# Editing an antibody against 7,8-dihydroneopterin aldolase

The antibody Fv studied here covers a surface of helices, adjoining loops and a short stretch of strand, rich in charged side chains. That surface belongs to 7,8-dihydroneopterin aldolase from an unclassified Candidatus Dadabacteria. All structures and outcomes below are computed, and none comes from an assay.

Target sequence: MIIKIENLRLRTVVGIFEWEKKVKQDIVINIEIEFDGREAVEKDDIAFTVDYKSITKRIISEVEGREFNLIERIAGDVVSIILEDGRVSKATAKVDKPGALRFADTVSVIHSESK

Starting antibody: VH: DVQLQESGPSLVKPSQTLSLTCSVTGDSKRVPSMSWIRKFPGNRLEYMGYVFAAGDTIYNPSLKSRISITRDTSKNQYYLDLNSVTTEDTATYYCANRIFDYWGQGTLVTVSA VL: DIVLTQSPATLSVTPGNSVSLSCRASQSVYKNLHWYQQKSHESPRLLIKYASKLESGIPSRFRGRGRGTRFRLSINSVETEDFGMYFCQQKDLYTPTFGGGTKLEIK

The predicted pose of the binder on its target:
């Protein structure tokens, strides 16, 4: 079973250039969480599903309070946080940096990890 | 290259506050958040708490009434305060990053009269 | 709290022989069980994450397995540098907890 968190919009300091280090930029994070949802379907009980609200809160707390050089680091940290939920078997994060290239809508990194 | 180093008094009297500092040197941006762990005599490890990059915290429920973890981003330092200590708080105290792949050397704190 | 029980408390082995260490959780921790080594006067060192994934730089003679409540760490052909304490640790969004440790010592 898959939970998607779509278009999580955060502002962070990201980039290697001096102007980037002085301003927060918009980033967009798309998350895909794989887990065994059989009991959630059968029981209709929150105790048997992934706590995506808690996961999202932890992601915000680790990303918005921080400076990054690379969006790869953001993707890695996001995946690492999601995998802390024991029910999760695989996590995927796509991190977009809009405006990173002239004439392109975005540059993105996709990172995925299984237990 | 990142290094974590605990510092503070090695002896604290009962009922006082134990105050420790974790200093991050090298590429400190790689360690934006911090855990505190202690090892009792007899080798038992206990997770104490965590401060997020944003400054919010999670504490071990057994310590929640006595513990405070804070940070100073301008100094790359993290702080542990444990109030109202007893001899049972004698332990080696470590700081470590979120995934526990970087640890400080540890500092022994003895609580005795 | 999730209690992790490690056995045996002490394990004596002649270098070159293989050993297996046990960790049992009081409730399911799924695959969120990690193994650490701690030598005298050193900080803990991560060996295995998520029950079975070998950390970068750790020799392949170390192997983890298990899921749920029962986990094992195996060391194939123990070397003299492997002696020390071994801890299991869980982190399933709850407060992380550690096992009591297994001391691996020379026979």
């Amino acid at each position: 079973m898959i939970i998607k968190i779509e278009n999580l919009r955060l502002r962070t300091v990201v980039g290697i250039f001096e102007w980037e280090k002085k301003v927060k930029q918009d980033i967009v994070i798309n998350i895909e969480i794989e887990f065994d949802g059989r009991e959630a379907v059968e029981k209709d009980d929150i105790a048997f599903t992934v706590d995506y609200k808690s996961i999202t809160k932890r992601i915000i707390s680790e990303v918005e309070g921080r400076e990054f050089n690379l969006i790869e680091r953001i993707a890695g940290d996001v995946v690492s946080i999601i995998l802390e939920d024991g029910r999760v078997s695989k996590a995927t994060a796509k991190v977009d940096k809009p405006g990173a290239l002239r004439f392109a809508d975005t540059v993105s990194v996709i990172h995925s990890e299984s237990k | 290259d990142v290094q974590l180093q605990e510092s503070g008094p090695s002896l604290v009297k009962p009922s006082q506050t134990l105050s420790l500092t974790c200093s991050v040197t090298g590429d400190s941006k790689r360690v934006p958040s911090m855990s505190w762990i202690r090892k009792f005599p007899g080798n038992r490890l206990e997770y104490m708490g965590y401060v997020f990059a944003a400054g919010d915290t999670i504490y071990n429920p057994s310590l929640k009434s006595r513990i405070s973890i804070t940070r100073d981003t301008s100094k790359n330092q993290y702080y542990l305060d444990l109030n109202s200590v007893t001899t049972e708080d004698t332990a080696t105290y470590y700081c470590a990053n979120r995934i526990f792949d970087y640890w400080g050397q540890g500092t022994l704190v003895t609580v005795s009269a | 709290d999730i209690v992790l029980t490690q056995s045996p408390a002490t394990l004596s082995v002649t270098p070159g022989n293989s050993v297996s260490l046990s960790c049992r959780a009081s409730q399911s921790v799924y695959k969120n069980l990690h193994w650490y080594q701690q030598k005298s006067h050193e900080s803990p060192r991560l060996l295995i994450k998520y029950a079975s994934k070998l950390e970068s730089g750790i020799p392949s003679r170390f192997r983890g397995r298990g899921r749920g409540t029962r986990f094992r760490l195996s060391i194939n052909s123990v070397e003299t540098e492997d002696f020390g304490m071994y801890f299991c640790q869980q982190k399933d969004l709850y407060t992380p907890t550690f096992g009591g440790g297994t001391k691996l010592e020379i026979k």

Residues are numbered sequentially along each chain, not by an antibody scheme. In the starting model, the heavy chain mainly covers the target from R58 to E67, with CDR-H3 reaching S80 and E84. The light chain mainly covers target L83 to R87 and E113 to K115. Each mutant is made from the running best and compared with it, and its edits are carried forward only if it comes out ahead.

## Heavy-chain P32T and I99G

With heavy-chain P32T and I99G, predicted affinity decreases. In CDR-H1, threonine rests against target R66 as proline does. In CDR-H3, glycine gives up isoleucine's glancing contact with target S80, and elsewhere heavy-chain K29 stops packing against target E67. Both edits may loosen their loops, since losing proline and gaining glycine each free the backbone.

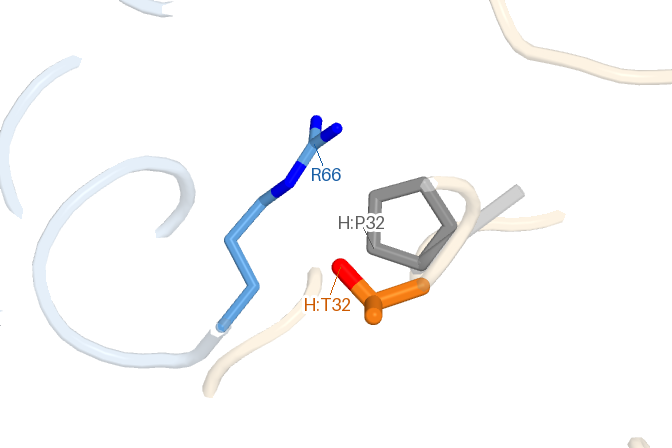
Heavy-chain P32T beside target R66, with the old side chain gray, the new one orange and the target blue. Only one of the repeated predictions is pictured each time, with dashes for its possible hydrogen bonds; the discussion ignores those that don't recur across predictions.

## Heavy-chain D56Y and light-chain Y50S

Pairing heavy-chain D56Y with light-chain Y50S makes predicted affinity fall sharply. In the running best, the CDR-H2 aspartate hydrogen-bonds to target S61, and the CDR-L2 tyrosine lies against target L83 and K115. The mutant cannot be placed reliably on the target, so the loss of these contacts is only a plausible cause.

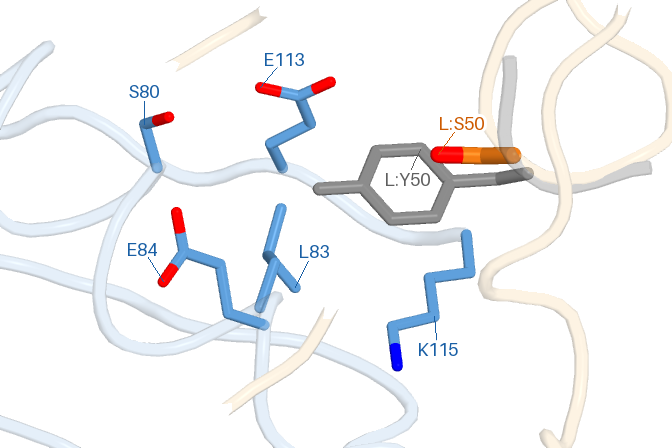
Light-chain Y50S, overlaid on the earlier pose, with target L83, E113 and K115.

## Heavy-chain A53W and D56Y

The calculation strongly disfavors heavy-chain A53W with D56Y. The alanine sits against target E62 and bonds to it through the backbone, while the aspartate bonds to target S61. Two large rings may crowd this close-fitting part of CDR-H2, though there is no dependable model of the bound mutant to confirm it.

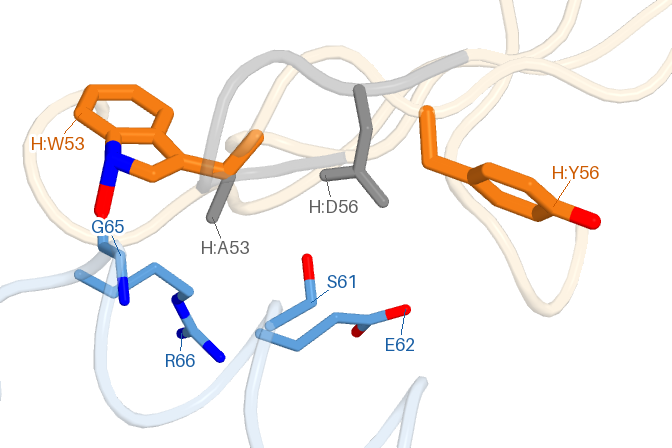
Heavy-chain A53W and D56Y near target S61, E62, G65 and R66.

## Heavy-chain Y50K and F52H

The mutant with heavy-chain Y50K and F52H is predicted to bind much more weakly. The CDR-H2 tyrosine both packs against target E62 and hydrogen-bonds to it, whereas lysine finds no lasting partner despite its complementary charge. Phenylalanine spans target R58, S61 and E62, but histidine touches and bonds to R58 alone.

Nearby, heavy-chain S33 and A53 lose contacts with target E62, and heavy-chain A54 loses its backbone bond to target S61. A new backbone bond from heavy-chain K29 to target R66 apparently cannot compensate.

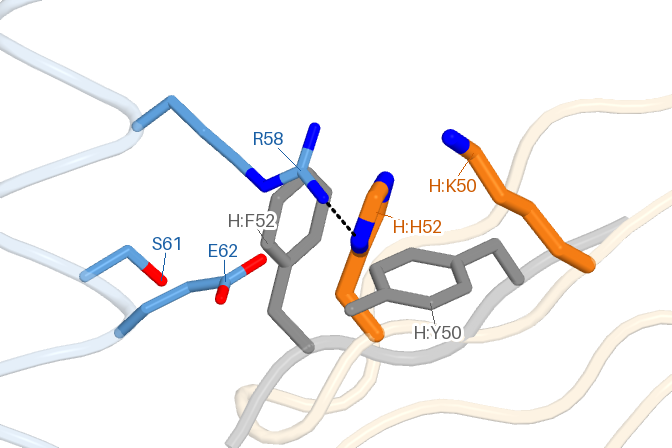
Heavy-chain Y50K and F52H with target R58, S61 and E62.

## Heavy-chain S33L and light-chain Y50S

Heavy-chain S33L with light-chain Y50S comes out far behind in the prediction, and no trustworthy bound arrangement emerges. Leucine lacks the hydroxyl that links CDR-H1 to target E62, and serine lacks the ring that covers target L83 and K115. Either loss could be responsible.

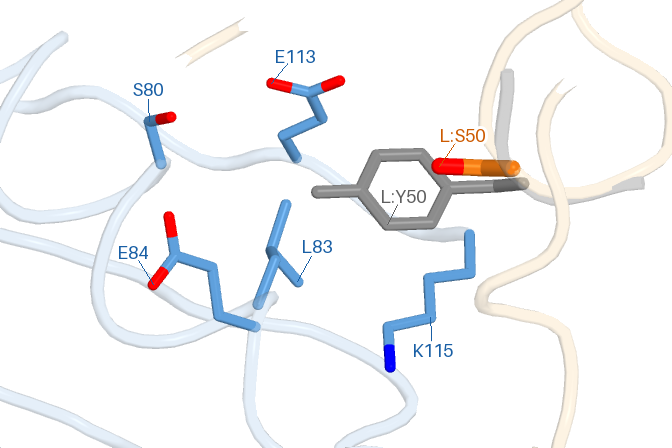
Light-chain Y50S, placed on the earlier pose, near target S80, L83, E84 and K115.

## Heavy-chain R98H

Heavy-chain R98H alone causes a large decrease in predicted affinity. This CDR-H3 arginine hydrogen-bonds to target S80 and forms a salt bridge with target E84. With histidine, the antibody's placement becomes uncertain. A shorter, mostly neutral side chain probably supplies neither the reach nor the charge that this acidic patch calls for.

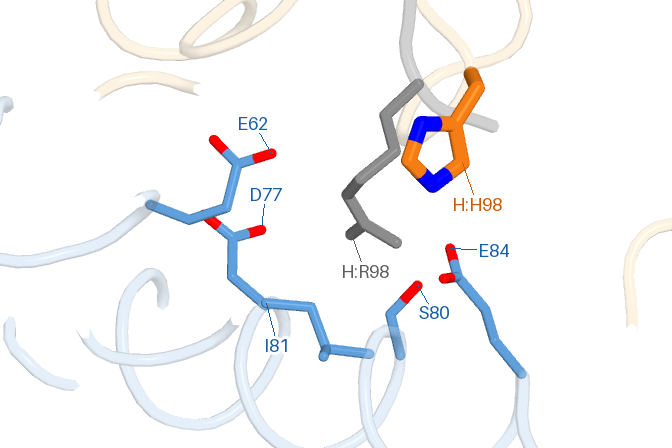
Heavy-chain R98H, overlaid on the earlier pose, among target E62, D77, S80, I81 and E84.

## Light-chain N32E and K91N

Predicted affinity falls steeply with light-chain N32E and K91N. The CDR-L1 asparagine bonds to target K115 and to the backbone of target L83 and E84, while the CDR-L3 lysine forms a salt bridge with that same E84. The mutant yields no reliable complex, but adding an acid and removing a base near a glutamate is likely to be unfavorable.

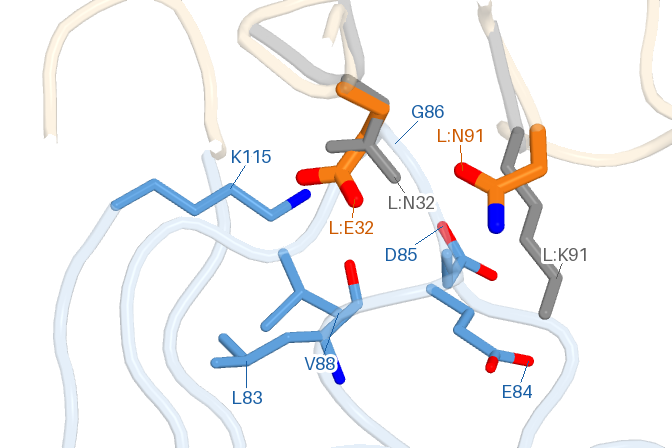
Light-chain N32E and K91N, overlaid on the earlier pose, with target L83, E84 and K115.

## Heavy-chain R30L and F100Y

With heavy-chain R30L and F100Y, predicted affinity increases, and this mutant becomes the running best. The CDR-H1 arginine sits close to another positive charge, target R73. Leucine removes that pairing, and its backbone hydrogen-bonds to R73. Neither ring at heavy-chain position 100, in CDR-H3, keeps contact with the target. Relief of repulsion is an attractive explanation, but the two edits are not tested apart.

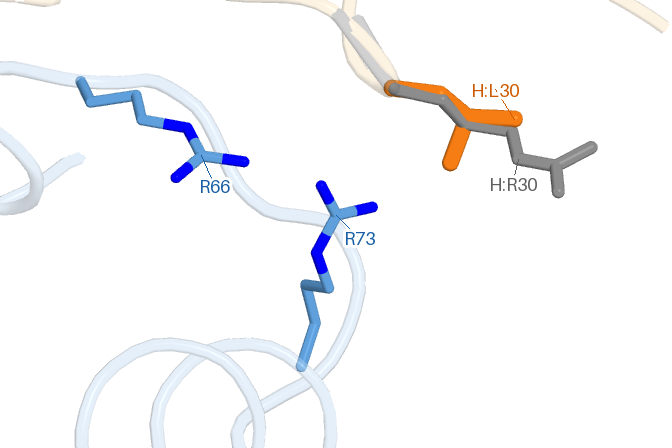
Heavy-chain R30L near target R66 and R73.

## Heavy-chain Y50V

The heavy-chain Y50V mutant is predicted to bind more weakly. Valine makes neither of tyrosine's contacts with target E62. Heavy-chain S33 and A53 also lose their hydrogen bonds to that glutamate, and heavy-chain F52 comes away from target S61. The tyrosine seems to help position the glutamate for its other partners.

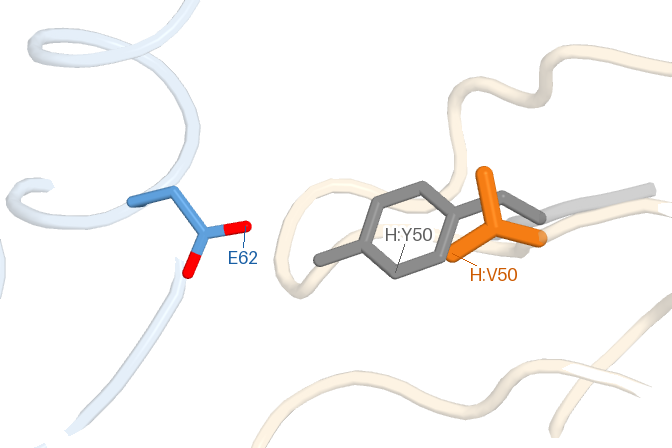
Heavy-chain Y50V beside target E62.

## Heavy-chain S33N and light-chain N32D

Heavy-chain S33N with light-chain N32D is strongly disfavored by the calculation, which settles on no convincing complex. Asparagine may be too large to reproduce serine's bond to target E62. On the light chain, aspartate keeps asparagine's shape but lacks its hydrogen-bond donor, which probably matters for holding the backbone of target L83 and E84.

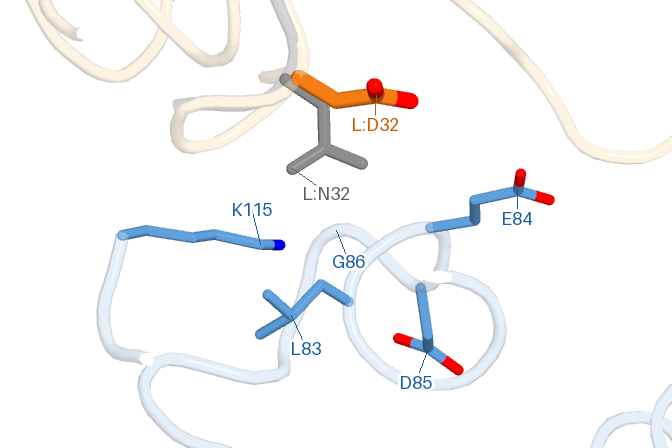
Light-chain N32D, placed on the earlier pose, with target L83 to G86 and K115.

## Heavy-chain Y50W

With heavy-chain Y50W, predicted affinity decreases greatly. Tryptophan holds no stable contact with the target. Heavy-chain S33 and A53 lose their bonds to target E62, as does heavy-chain A54 to target S61. New contacts, from heavy-chain K29 to target R66 and light-chain N32 to target G86, do not offset this. An aromatic ring alone appears insufficient without tyrosine's size and hydroxyl.

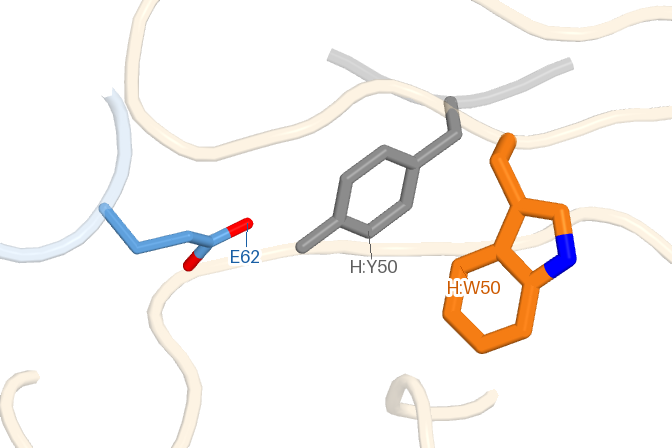
Heavy-chain Y50W beside target E62.

## Heavy-chain F52H and light-chain N32Q

Combining heavy-chain F52H and light-chain N32Q puts the mutant far behind in the prediction. Glutamine preserves asparagine's hydrogen bonds and adds contact with target G86. Histidine bonds to target E62 but leaves target R58 and S61, while heavy-chain S33 and Y50 lose hold of the glutamate.

Light-chain K49 gains a salt bridge to target E113, but like charges meet elsewhere: heavy-chain R98 nears target R58, and light-chain D92 nears target E84. Disruption around target E62 is a likely cause, although neither edit is isolated.

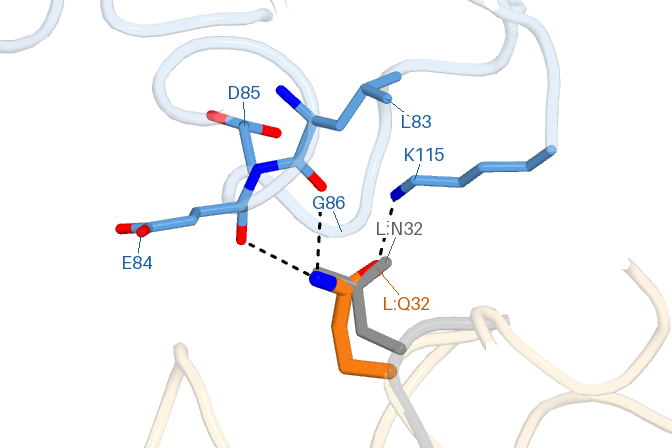
Light-chain N32Q with target L83 to G86 and K115.

## Heavy-chain A54S and I99L

Heavy-chain A54S with I99L comes out ahead in the prediction, and both edits join the running best. In CDR-H2, serine keeps alanine's packing and backbone-to-backbone bond with target S61. In CDR-H3, leucine only grazes target S80, as isoleucine does. The contacts do not explain the gain.

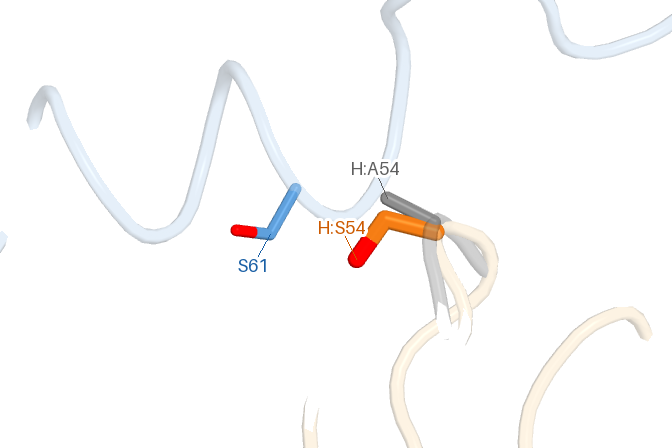
Heavy-chain A54S beside target S61.

## Heavy-chain Y50P and light-chain Y50W

The mutant carrying heavy-chain Y50P and light-chain Y50W is predicted to bind far more weakly. Proline loses tyrosine's grip on target E62, and the backbone bond from heavy-chain A53 to that residue goes too. Tryptophan still covers target L83 and K115, but light-chain K53 loses its salt bridge to target E113.

Heavy-chain R98 also approaches the like-charged target R58. Together these changes seem to outweigh new contacts between heavy-chain A53 and target R66, and between light-chain Y94 and target S54.

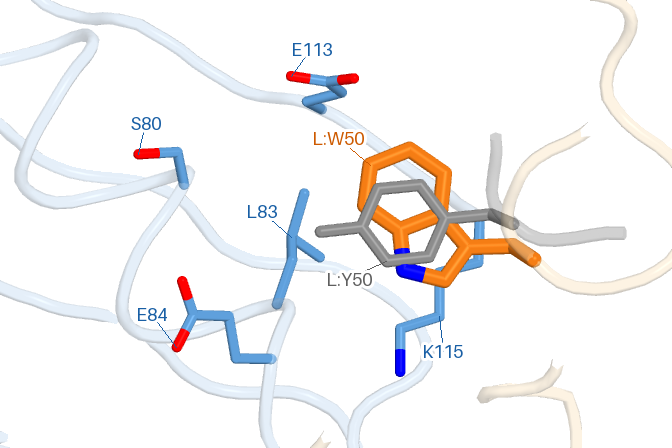
Light-chain Y50W near target L83, E113 and K115.

## Heavy-chain A53S and light-chain Y50V

Predicted affinity falls a long way with heavy-chain A53S and light-chain Y50V, and the bound position is left unresolved. Serine adds a polar group where alanine fits against target E62, and valine offers target L83 and K115 less surface than tyrosine. The share of each edit is unknown.

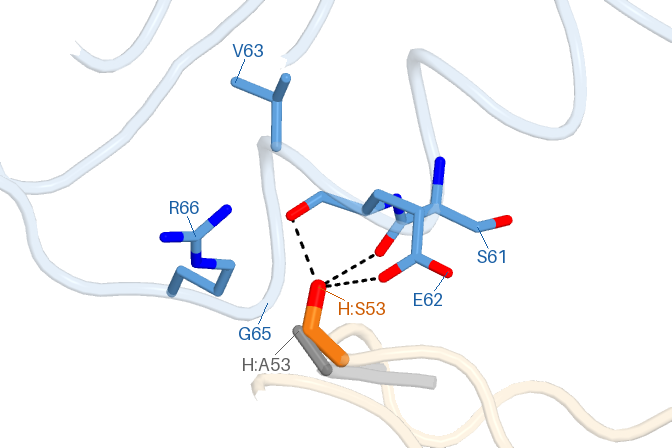
Heavy-chain A53S among target S61, E62, V63, G65 and R66.

## Heavy-chain S33G and light-chain K91P

The calculation heavily disfavors heavy-chain S33G with light-chain K91P. Neither new residue engages the target steadily, so the hydrogen bond to target E62 and the salt bridge to target E84 disappear. Light-chain L93 also lifts off target I55 and D85. Heavy-chain K29 gains a backbone bond to target R66, but weakening the hold on both glutamates probably costs much more.

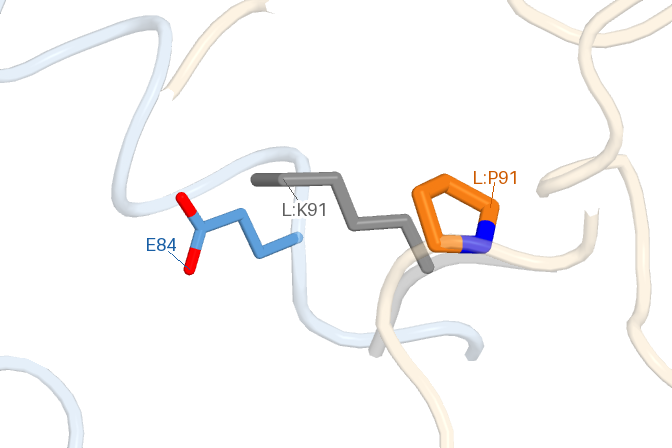
Light-chain K91P beside target E84.

## Light-chain D92N

With light-chain D92N, predicted affinity rises, and the edit is carried forward. Both the old and the new CDR-L3 residue only brush target E84, while light-chain Y30 gains a hydrogen bond to target R87. That bond may contribute, as may removing a negative charge near target E84 and D85, which the aspartate approaches in earlier models.

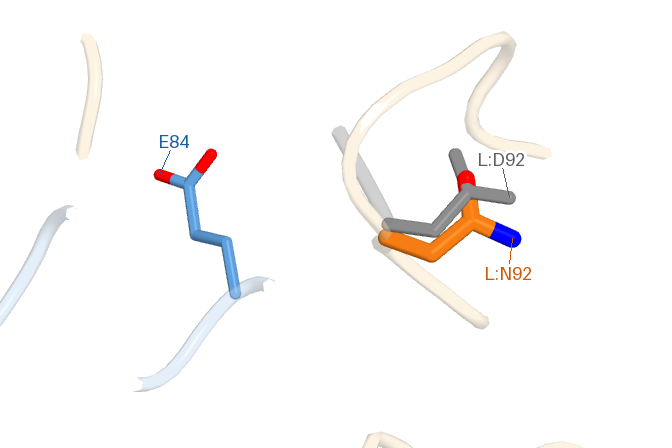
Light-chain D92N beside target E84.

## The combined edits

The overall best design carries heavy-chain R30L, A54S, I99L and F100Y, with light-chain D92N. It is predicted to bind much more tightly than the starting antibody, and its interface is modelled with confidence.

Final antibody: VH: DVQLQESGPSLVKPSQTLSLTCSVTGDSKLVPSMSWIRKFPGNRLEYMGYVFASGDTIYNPSLKSRISITRDTSKNQYYLDLNSVTTEDTATYYCANRLYDYWGQGTLVTVSA VL: DIVLTQSPATLSVTPGNSVSLSCRASQSVYKNLHWYQQKSHESPRLLIKYASKLESGIPSRFRGRGRGTRFRLSINSVETEDFGMYFCQQKNLYTPTFGGGTKLEIK

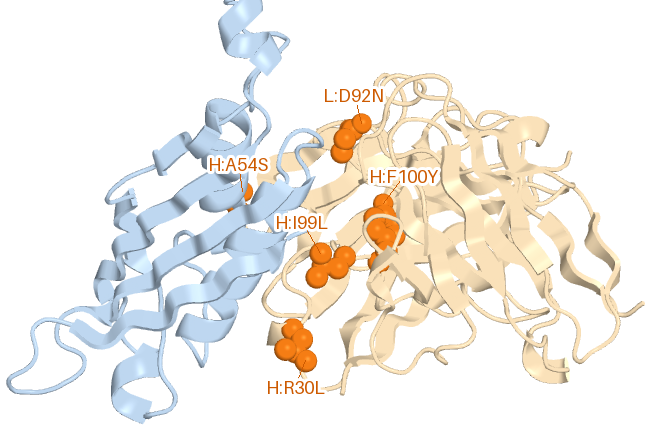
The final complex, with the target pale blue, the antibody pale orange and the side chains that differ from the start as orange spheres.

## What this target wants from a binder

The predictions favor an interface built around two target glutamates. Target E62 is best served by hydroxyls from heavy-chain S33 and Y50, the ring of heavy-chain F52 and a small residue at heavy-chain position 53. The evidence is firmest for heavy-chain Y50, where every replacement tried loses the contact, and valine and tryptophan each lower predicted affinity alone.

Around target E84, the predictions favor long, positive side chains: heavy-chain R98, which in the final model also bridges to target E62 and D77, and light-chain K91. Beside them, an amide at light-chain position 32 holds the target backbone, and the ring of light-chain Y50 covers target L83 and K115. Support for these light-chain positions comes only from paired edits.

The calculation disfavors the mutants that reshape these central contacts, even with similar side chains. It favors those that leave the central contacts intact and adjust the margins, with neutral residues where like charges would otherwise meet: heavy-chain position 30 near target R73, and light-chain position 92 near target E84 and D85.